The target was a DUF2441 domain-containing protein from Bacillaceae, with this sequence: MVDYFHVSNEVLESGRMLECKYGKVILNERYYSDSDHYHNQYLREIIFEEVRKSNFADKPSRLKSIYLFDEIRLALKYRNDLKKKYIYTVRIEDGSKLLRTDMNLINLSVGKSIDEIRSLASRYFSDCKKTDNTEVICEGSVSIENRMHIVEAYGMLFLLYSNG

Its site comprised the strands and loops near the C-terminus, together with a neighbouring helix. The starting design was an 86-residue minibinder: GERWAKFDLFDNPRASEEQKRAIIRVARRYADGFLRRGYSVTVTVFASAGEAALLARLVREELSGVFVRVVDDRGNVREFWVPPRN

In silico complex, binder last:
């Protein structure tokens, strides 16, 4: 049994269906605030989606996906690195498309040519080795199970979660 | 369905043994609450290879009625049952 984790600043109740917020932001003109930064992100995502459609059609689209982790260590690292508040366990509906891949390939696209971004996209949708920046993207129905309780002291921590 | 609770405990080698016991005792209080309600409890400890034996000893001494996994940074896994205290 593989457990999946979602990291968020939002308080999300058990049973809540997650929304594909990233894709909505990238594609929605109402969230434009900085043309250069947005255009660079938009260009990358359009190239990634074109590569997916062309050569990896069976893989989930980043624009239609919920972003998850398949290891608690990775979720914790992301939470700490991005200064997020909460980690949740989630339930994924059968039949959903899943891809385990490397977030670093997104970061490496900064300052790259279009052909280099296409190459990064091909690697992203391929079978990547697990790294400290591995993510799981899911195109399908994902709902919140439980919010993890976090206790920190002395540079140590424990994460507590349960099924009821 | 079966009721379960899971605790993932992350070590800090710079914490003193007394400090490690303190946070483990907090985890014990939560674990005891779950055990009283009929949950099964598993505690997974993440520690360096050099710390793993210490953490295994401390959780064995402080916890009660829980299954423990100690996972180190070389991929070794130690598993044991801590029987309930009288």
């Amino acid at each position: 049994m593989v457990d999946y984790f979602h990291v968020s600043n939002e308080v999300l109740e058990s049973g809540r269906m997650l929304e594909c917020k990233y894709g909505k932001v990238i594609l929605n003109e109402r969230y434009y605030s900085d043309s250069d930064h947005y255009h660079n992100q938009y260009l990358r995502e359009i190239i990634f989606e074109e590569v997916r459609k062309s050569n990896f059609a069976d893989k989930p689209s980043r624009l239609k996906s919920i972003y998850l982790f398949d290891e608690i260590r990775l979720a914790l690292k992301y939470r700490n690195d991005l200064k997020k508040k909460y980690i949740y366990t989630v339930r994924i509906e059968d039949g959903s498309k899943l891809l385990r891949t490397d977030m670093n390939l997104i970061n490496l696209s900064v300052g790259k040519s279009i052909d280099e971004i296409r190459s990064l996209a091909s690697r992203y949708f391929s079978d990547c080795k697990k790294t400290d920046n591995t993510e799981v993207i899911c195109e399908g129905s994902v709902s919140i199970e439980n919010r993890m309780h976090i206790v920190e002291a002395y540079g140590m921590l424990f994460l507590l979660y349960s099924n009821g | 369905g079966e009721r379960w609770a899971k605790f993932d405990l992350f070590d800090n080698p710079r914490a003193s043994e007394e400090q490690k016991r303190a946070i483990i005792r907090v985890a014990r209080r939560y674990a005891d609450g779950f055990l009283r309600r009929g949950y099964s409890v598993t505690v997974t400890v993440f520690a360096s290879a050099g710390e793993a034996a210490l953490l295994a000893r401390l959780v064995r001494e402080e916890l009660s009625g829980v299954f423990v996994r100690v996972v180190d940074d070389r991929g070794n896994v130690r598993e044991f049952w801590v029987p309930p205290r009288n």

The binder's first strand paired through backbone hydrogen bonds with target residues L157 to N163, while its first helix lay over target Y154, M156, F158 and L160. All structures and binding outcomes were computed from modelled interfaces, not measured.

Trial 1 made W4F in the binder's first strand, where tryptophan lay against target Y161, S162 and N163. Predicted affinity was essentially unchanged, and the starting design was retained. Phenylalanine touched only N163 but kept the backbone hydrogen bonds, suggesting that the larger ring added little.

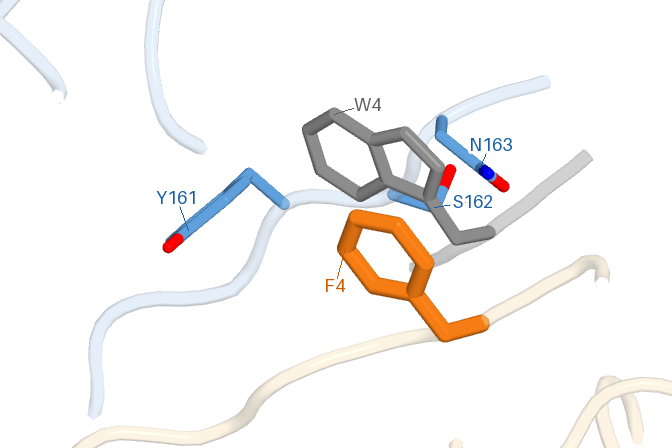
W4F beside target Y161, S162 and N163, with the old side chain gray, the new one orange and target residues blue. These views use one predicted model apiece and draw its polar contacts as dashes; some don't hold up in repeat predictions, and the text doesn't count them.

Trial 2 tested N12L in a binder loop, where asparagine hydrogen-bonded to the backbone of target Y154 and contacted G155 and M156. Predicted binding stayed level, and the mutation was dropped. Leucine only grazed the target loop, so the asparagine's bond appeared dispensable, although contacts along the binder's first helix also shifted.

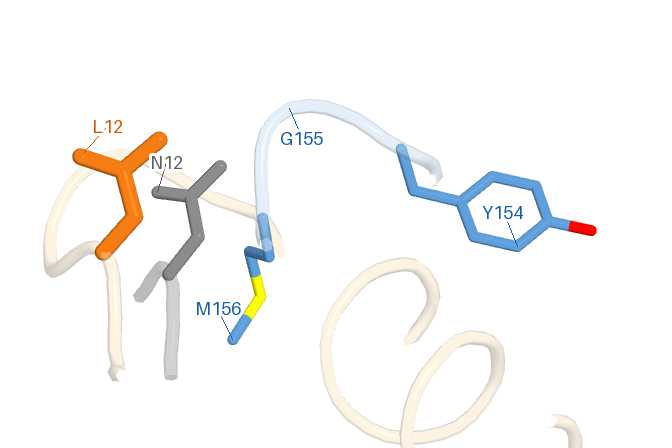
N12L with target Y154, G155 and M156.

Trial 3 combined I23A and Y30H in the first helix. Isoleucine had touched target M156, L157 and F158, while tyrosine had covered F158 and L160 and hydrogen-bonded to H149. The pair was comparable to the start by the score and was set aside. Alanine contacted target Y154 and M156, and histidine only L160. The contacts did not explain why these smaller residues were tolerated.

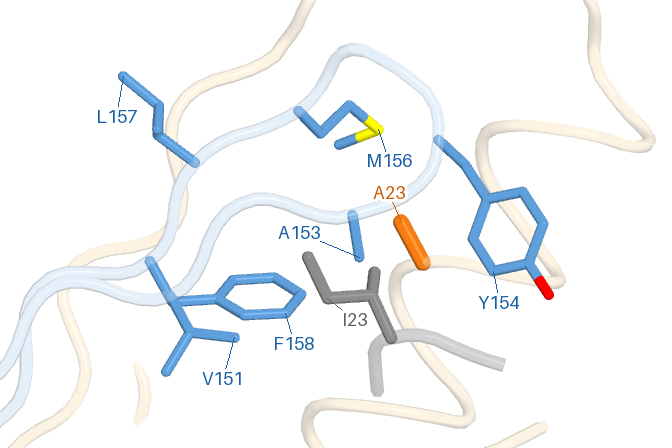
I23A with target Y154, M156, L157 and F158.

Trial 4 paired N12W in the loop with Q19I in the first helix, replacing polar residues that both engaged target Y154. The result was a large predicted loss, and neither was kept. The variant could not be placed reliably on the target. Tryptophan may have crowded the target loop, but neither mutation was tested alone.

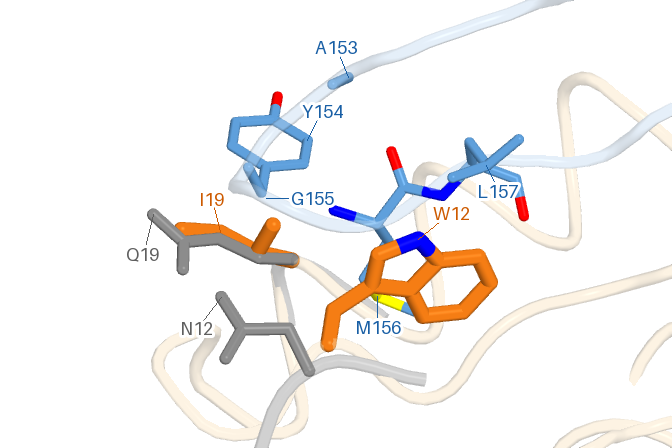
N12W and Q19I, laid onto the earlier design's pose, near target Y154, G155 and M156.

Trial 5 introduced I23E, at the helix position facing target M156, L157 and F158, and Y39I, at a loop tyrosine hydrogen-bonded to the backbone of target G164. Predicted affinity decreased sharply, leaving the start as the best design so far. Glutamate retained only M156, isoleucine lost the hydrogen bond, and binder F10 and F46 shed contacts with the target helix. A charge among nonpolar side chains is costly to desolvate, which could explain the contrast with alanine, though Y39I may also have contributed.

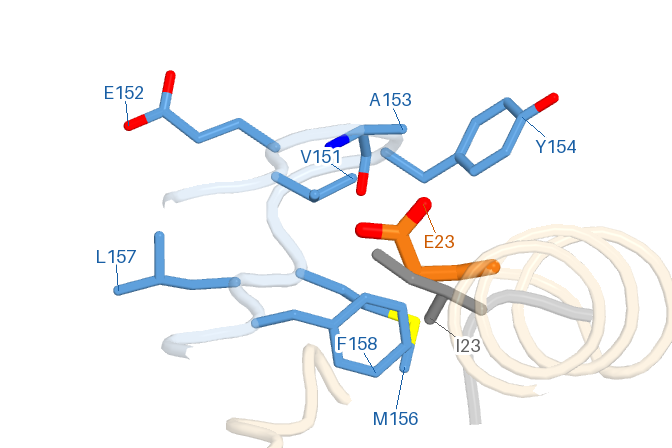
I23E with target M156, L157 and F158.

Trial 6 made D8F in the first strand, where aspartate offered only a backbone hydrogen bond to target L159. Predicted binding was stronger, and this became the best design so far. Phenylalanine preserved that bond and settled against target I72, M148 and Y161. The ring probably covered a hydrophobic patch that the short, charged aspartate had left unused.

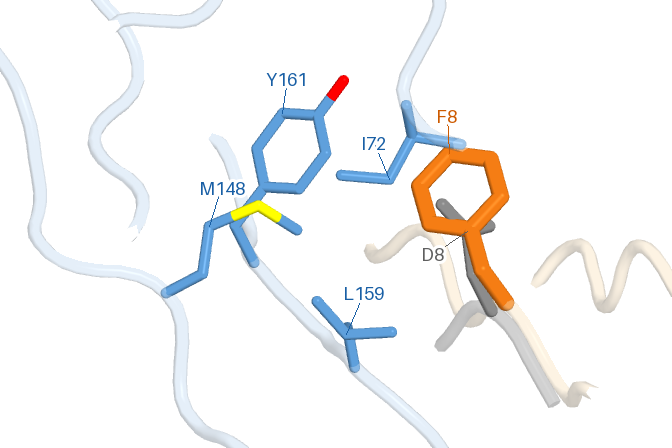
D8F with target I72, M148, L159 and Y161.

Trial 7 tested K6R on the same strand. In the D8F design, lysine formed a salt bridge with target D3 and both lay against Y161 and paired with its backbone. Predicted affinity held steady, so lysine stayed. Arginine kept these interactions and added a hydrogen bond to Y161, suggesting that either cation served and the extra bond mattered little.

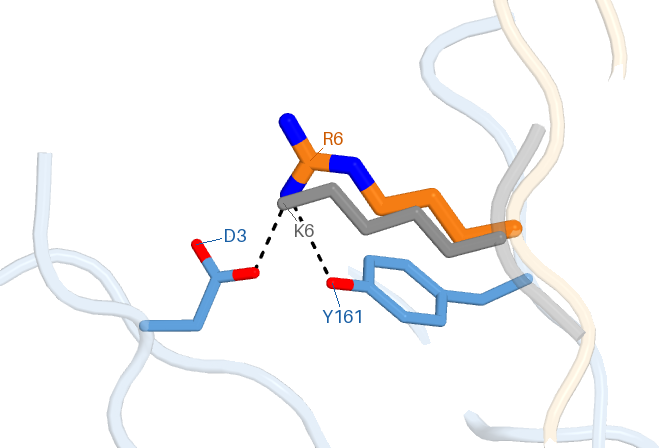
K6R with target D3 and Y161.

Trial 8 examined Y30H alone, replacing the helix tyrosine that contacted target H149, F158 and L160. The variant was equivalent by the score and was not adopted. Histidine remained against F158 and L160 but lost H149, again implying that the tyrosine's hydrogen bond was not essential.

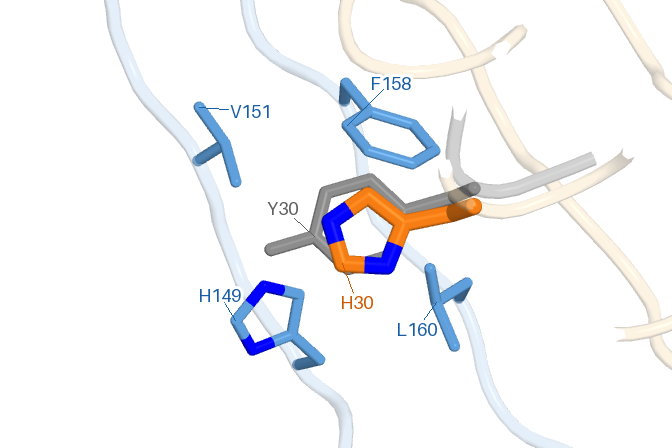
Y30H with target H149, F158 and L160.

Trial 9 placed A27Y in the first helix, where alanine touched target F158. The variant was expected to be a weaker binder and was discarded. Tyrosine still met F158, but binder A22 lost target Y154 and binder I23 lost target L157. The rigid, bulky ring may have nudged the helix out of position.

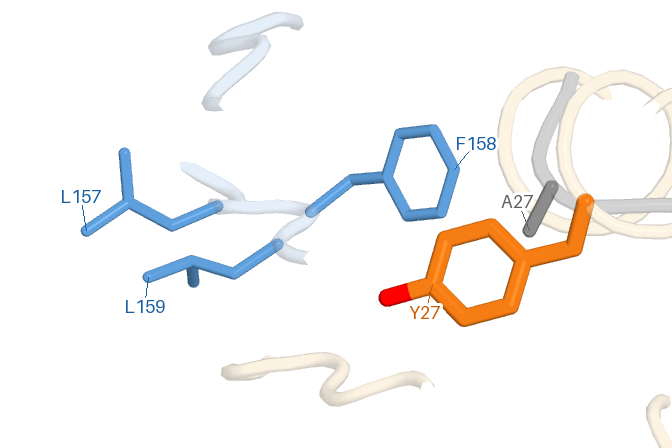
A27Y with target L157, F158 and L159.

Trial 10 applied W4L to the strand tryptophan lying along target Y161, S162 and N163. Predicted binding was about the same, and tryptophan remained. Leucine held only the backbone hydrogen bonds to N163, consistent with strand pairing mattering more here than side-chain size.

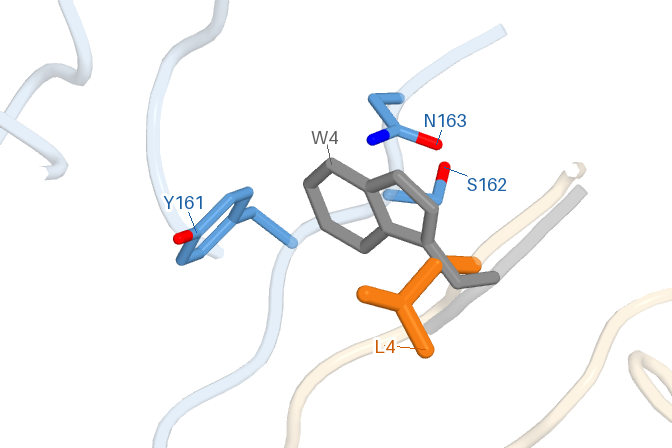
W4L with target Y161, S162 and N163.

Trial 11 made K6L, replacing the lysine that engaged target D3 and Y161. Predicted affinity decreased, and the mutation was rejected. Leucine preserved the Y161 contacts but could not form the salt bridge. Since arginine had been tolerated, loss of the positive charge was the likely cause.

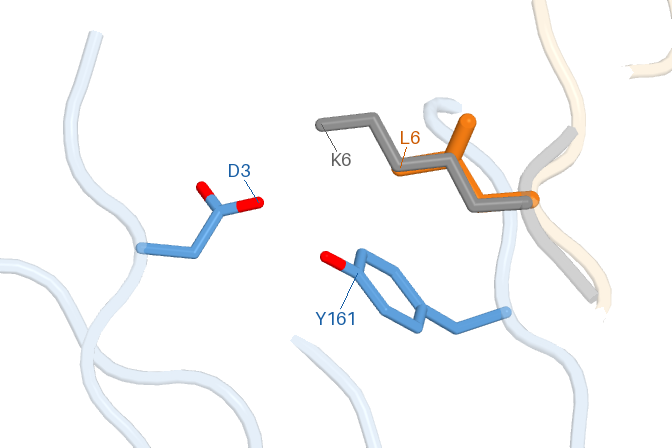
K6L with target D3 and Y161.

Trial 12 combined F8R, at the ring resting on target I72, M148 and Y161, with L55I, at a second-helix residue that scarcely reached target M156. The pair was inferior by the score and was dropped. Arginine contacted target L159 and hydrogen-bonded to Y161 but gave up I72 and M148, while binder I55 stayed peripheral. Uncovering the hydrophobic patch was the more plausible cause, although the mutations were not separated.

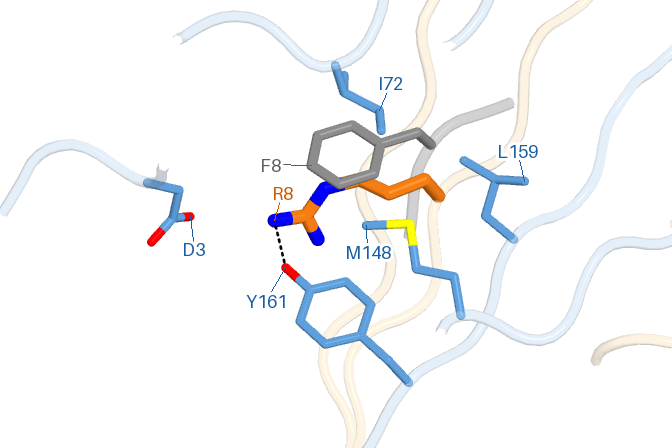
F8R with target I72, M148, L159 and Y161.

Trial 13 tested A27L at the helix alanine facing target F158. It produced a predicted gain and joined D8F in the best design so far. Leucine also contacted F158, while binder Y30 reached target V151 and binder N12 moved its hydrogen bond from target Y154 to G155. A flexible aliphatic side chain may have filled the space better than alanine without the bulk of tyrosine.

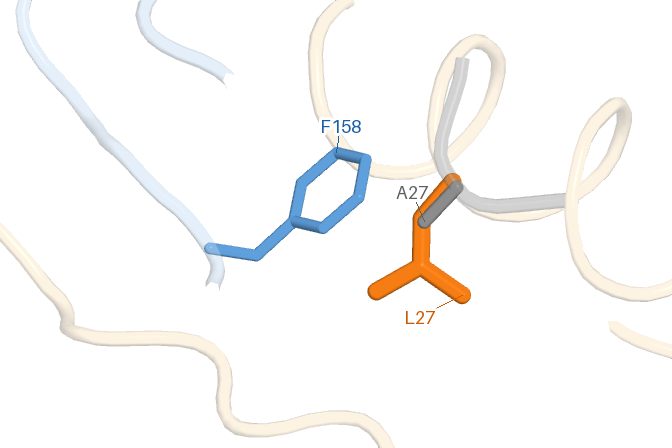
A27L with target F158.

Trial 14 paired D11I, at a loop residue only brushing target M156, with F34M, at a helix ring lying on target L160 and S162. Predicted affinity changed little, and neither was carried forward. Isoleucine gained contact with M156, whereas methionine lost L160 and only skimmed S162. The effects may have cancelled, or both may have been small.

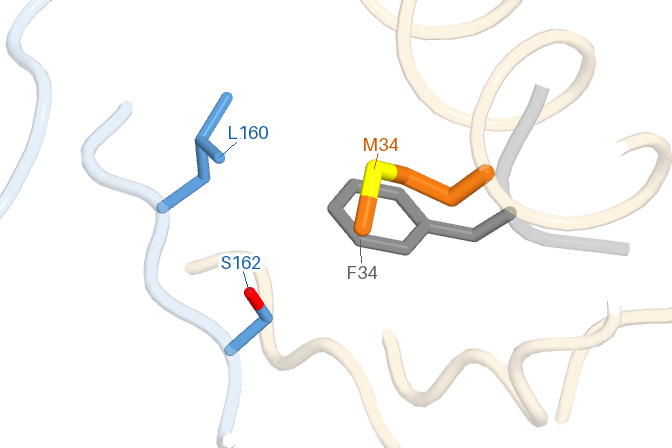
F34M with target L160 and S162.

Trial 15 reversed a charge with K20E, at a first-helix residue touching target M156. Predicted binding was similar, so lysine was kept. Glutamate also lay against M156, suggesting that this contact did not depend on the sign of the charge.

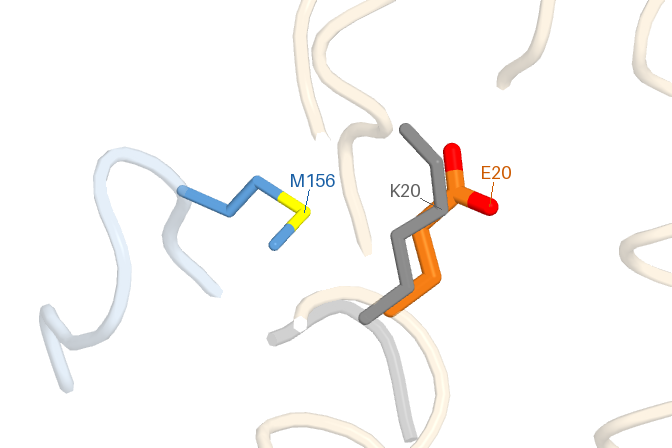
K20E with target M156.

Trial 16 combined W4F, beside target Y161, S162 and N163, with the reversion L27A, opposite target F158. By the score, the variant roughly matched the best design so far and did not replace it. Phenylalanine retained only N163, alanine still touched F158, and binder N12 regained its earlier loop contacts. Why removing leucine carried no clear cost was unresolved, though W4F may have compensated.

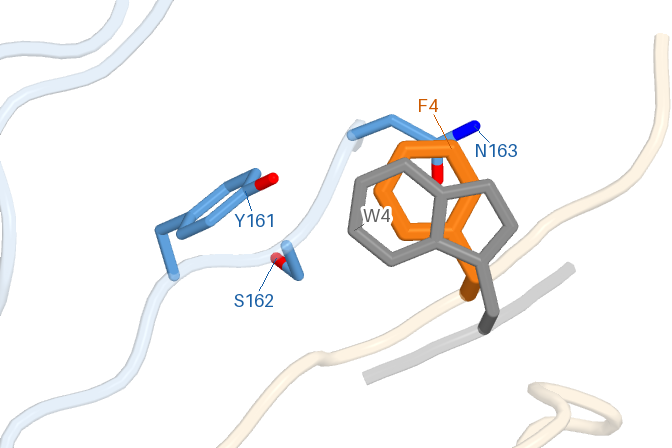
W4F with target Y161, S162 and N163.

Trial 17 paired W4F with its strand neighbour A5S. Tryptophan had contacted target Y161, S162 and N163, while alanine had hardly reached Y161 and S162. Predicted affinity increased, and both mutations were kept. Phenylalanine now lay against Y161 and N163, serine met S162, and binder R3 and Y39 rested on target G164, although binder E2 lost its hydrogen bond to target N163. The strand end may have seated more closely. W4F alone had been neutral in an earlier design and A5S was never isolated, so the gain could be assigned only to the pair.

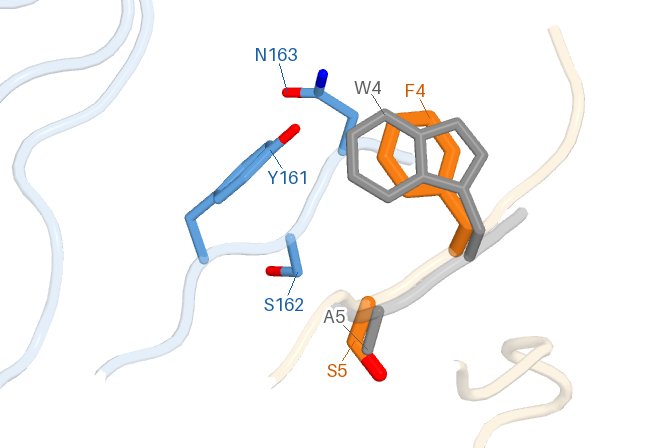
W4F and A5S with target Y161, S162 and N163.

The overall best design carried W4F, A5S, D8F and A27L. Its interface was modelled with confidence, and its predicted binding was far stronger than that of the start. Its sequence was: GERFSKFFLFDNPRASEEQKRAIIRVLRRYADGFLRRGYSVTVTVFASAGEAALLARLVREELSGVFVRVVDDRGNVREFWVPPRN

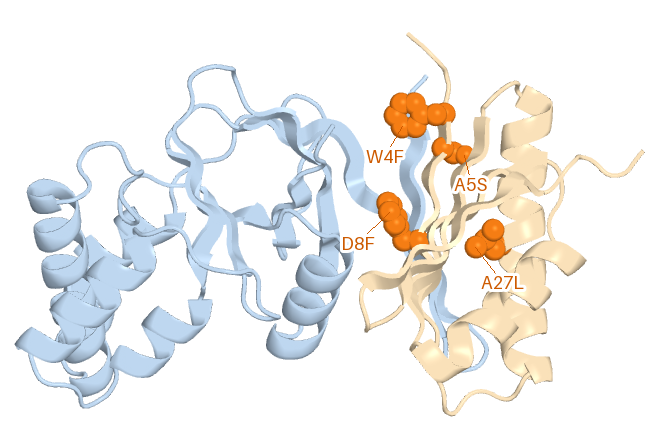
The final complex, with the target pale blue, the binder pale orange and side chains that differ from the start as orange spheres.

Overall, the predictions favored a binder strand paired with target L157 to N163, supported by a helix presenting nonpolar side chains to target F158. On the strand, they favored a hydrophobic ring at position 8 against target I72, M148 and Y161, a positive charge at position 6 beside target D3, and phenylalanine and serine together at positions 4 and 5. On the helix, leucine was preferred at position 27. Binder F7 and F10 supplied further aromatic packing but were never varied, while positions 20 and 30 tolerated the substitutions tried. The changes to avoid, on these predictions, were removing the charge at position 6 and placing tyrosine at position 27. Less certainly, because they came from paired mutations, the predicted losses also argued against charge at positions 8 and 23 and against N12W with Q19I beside the target's Y154 loop.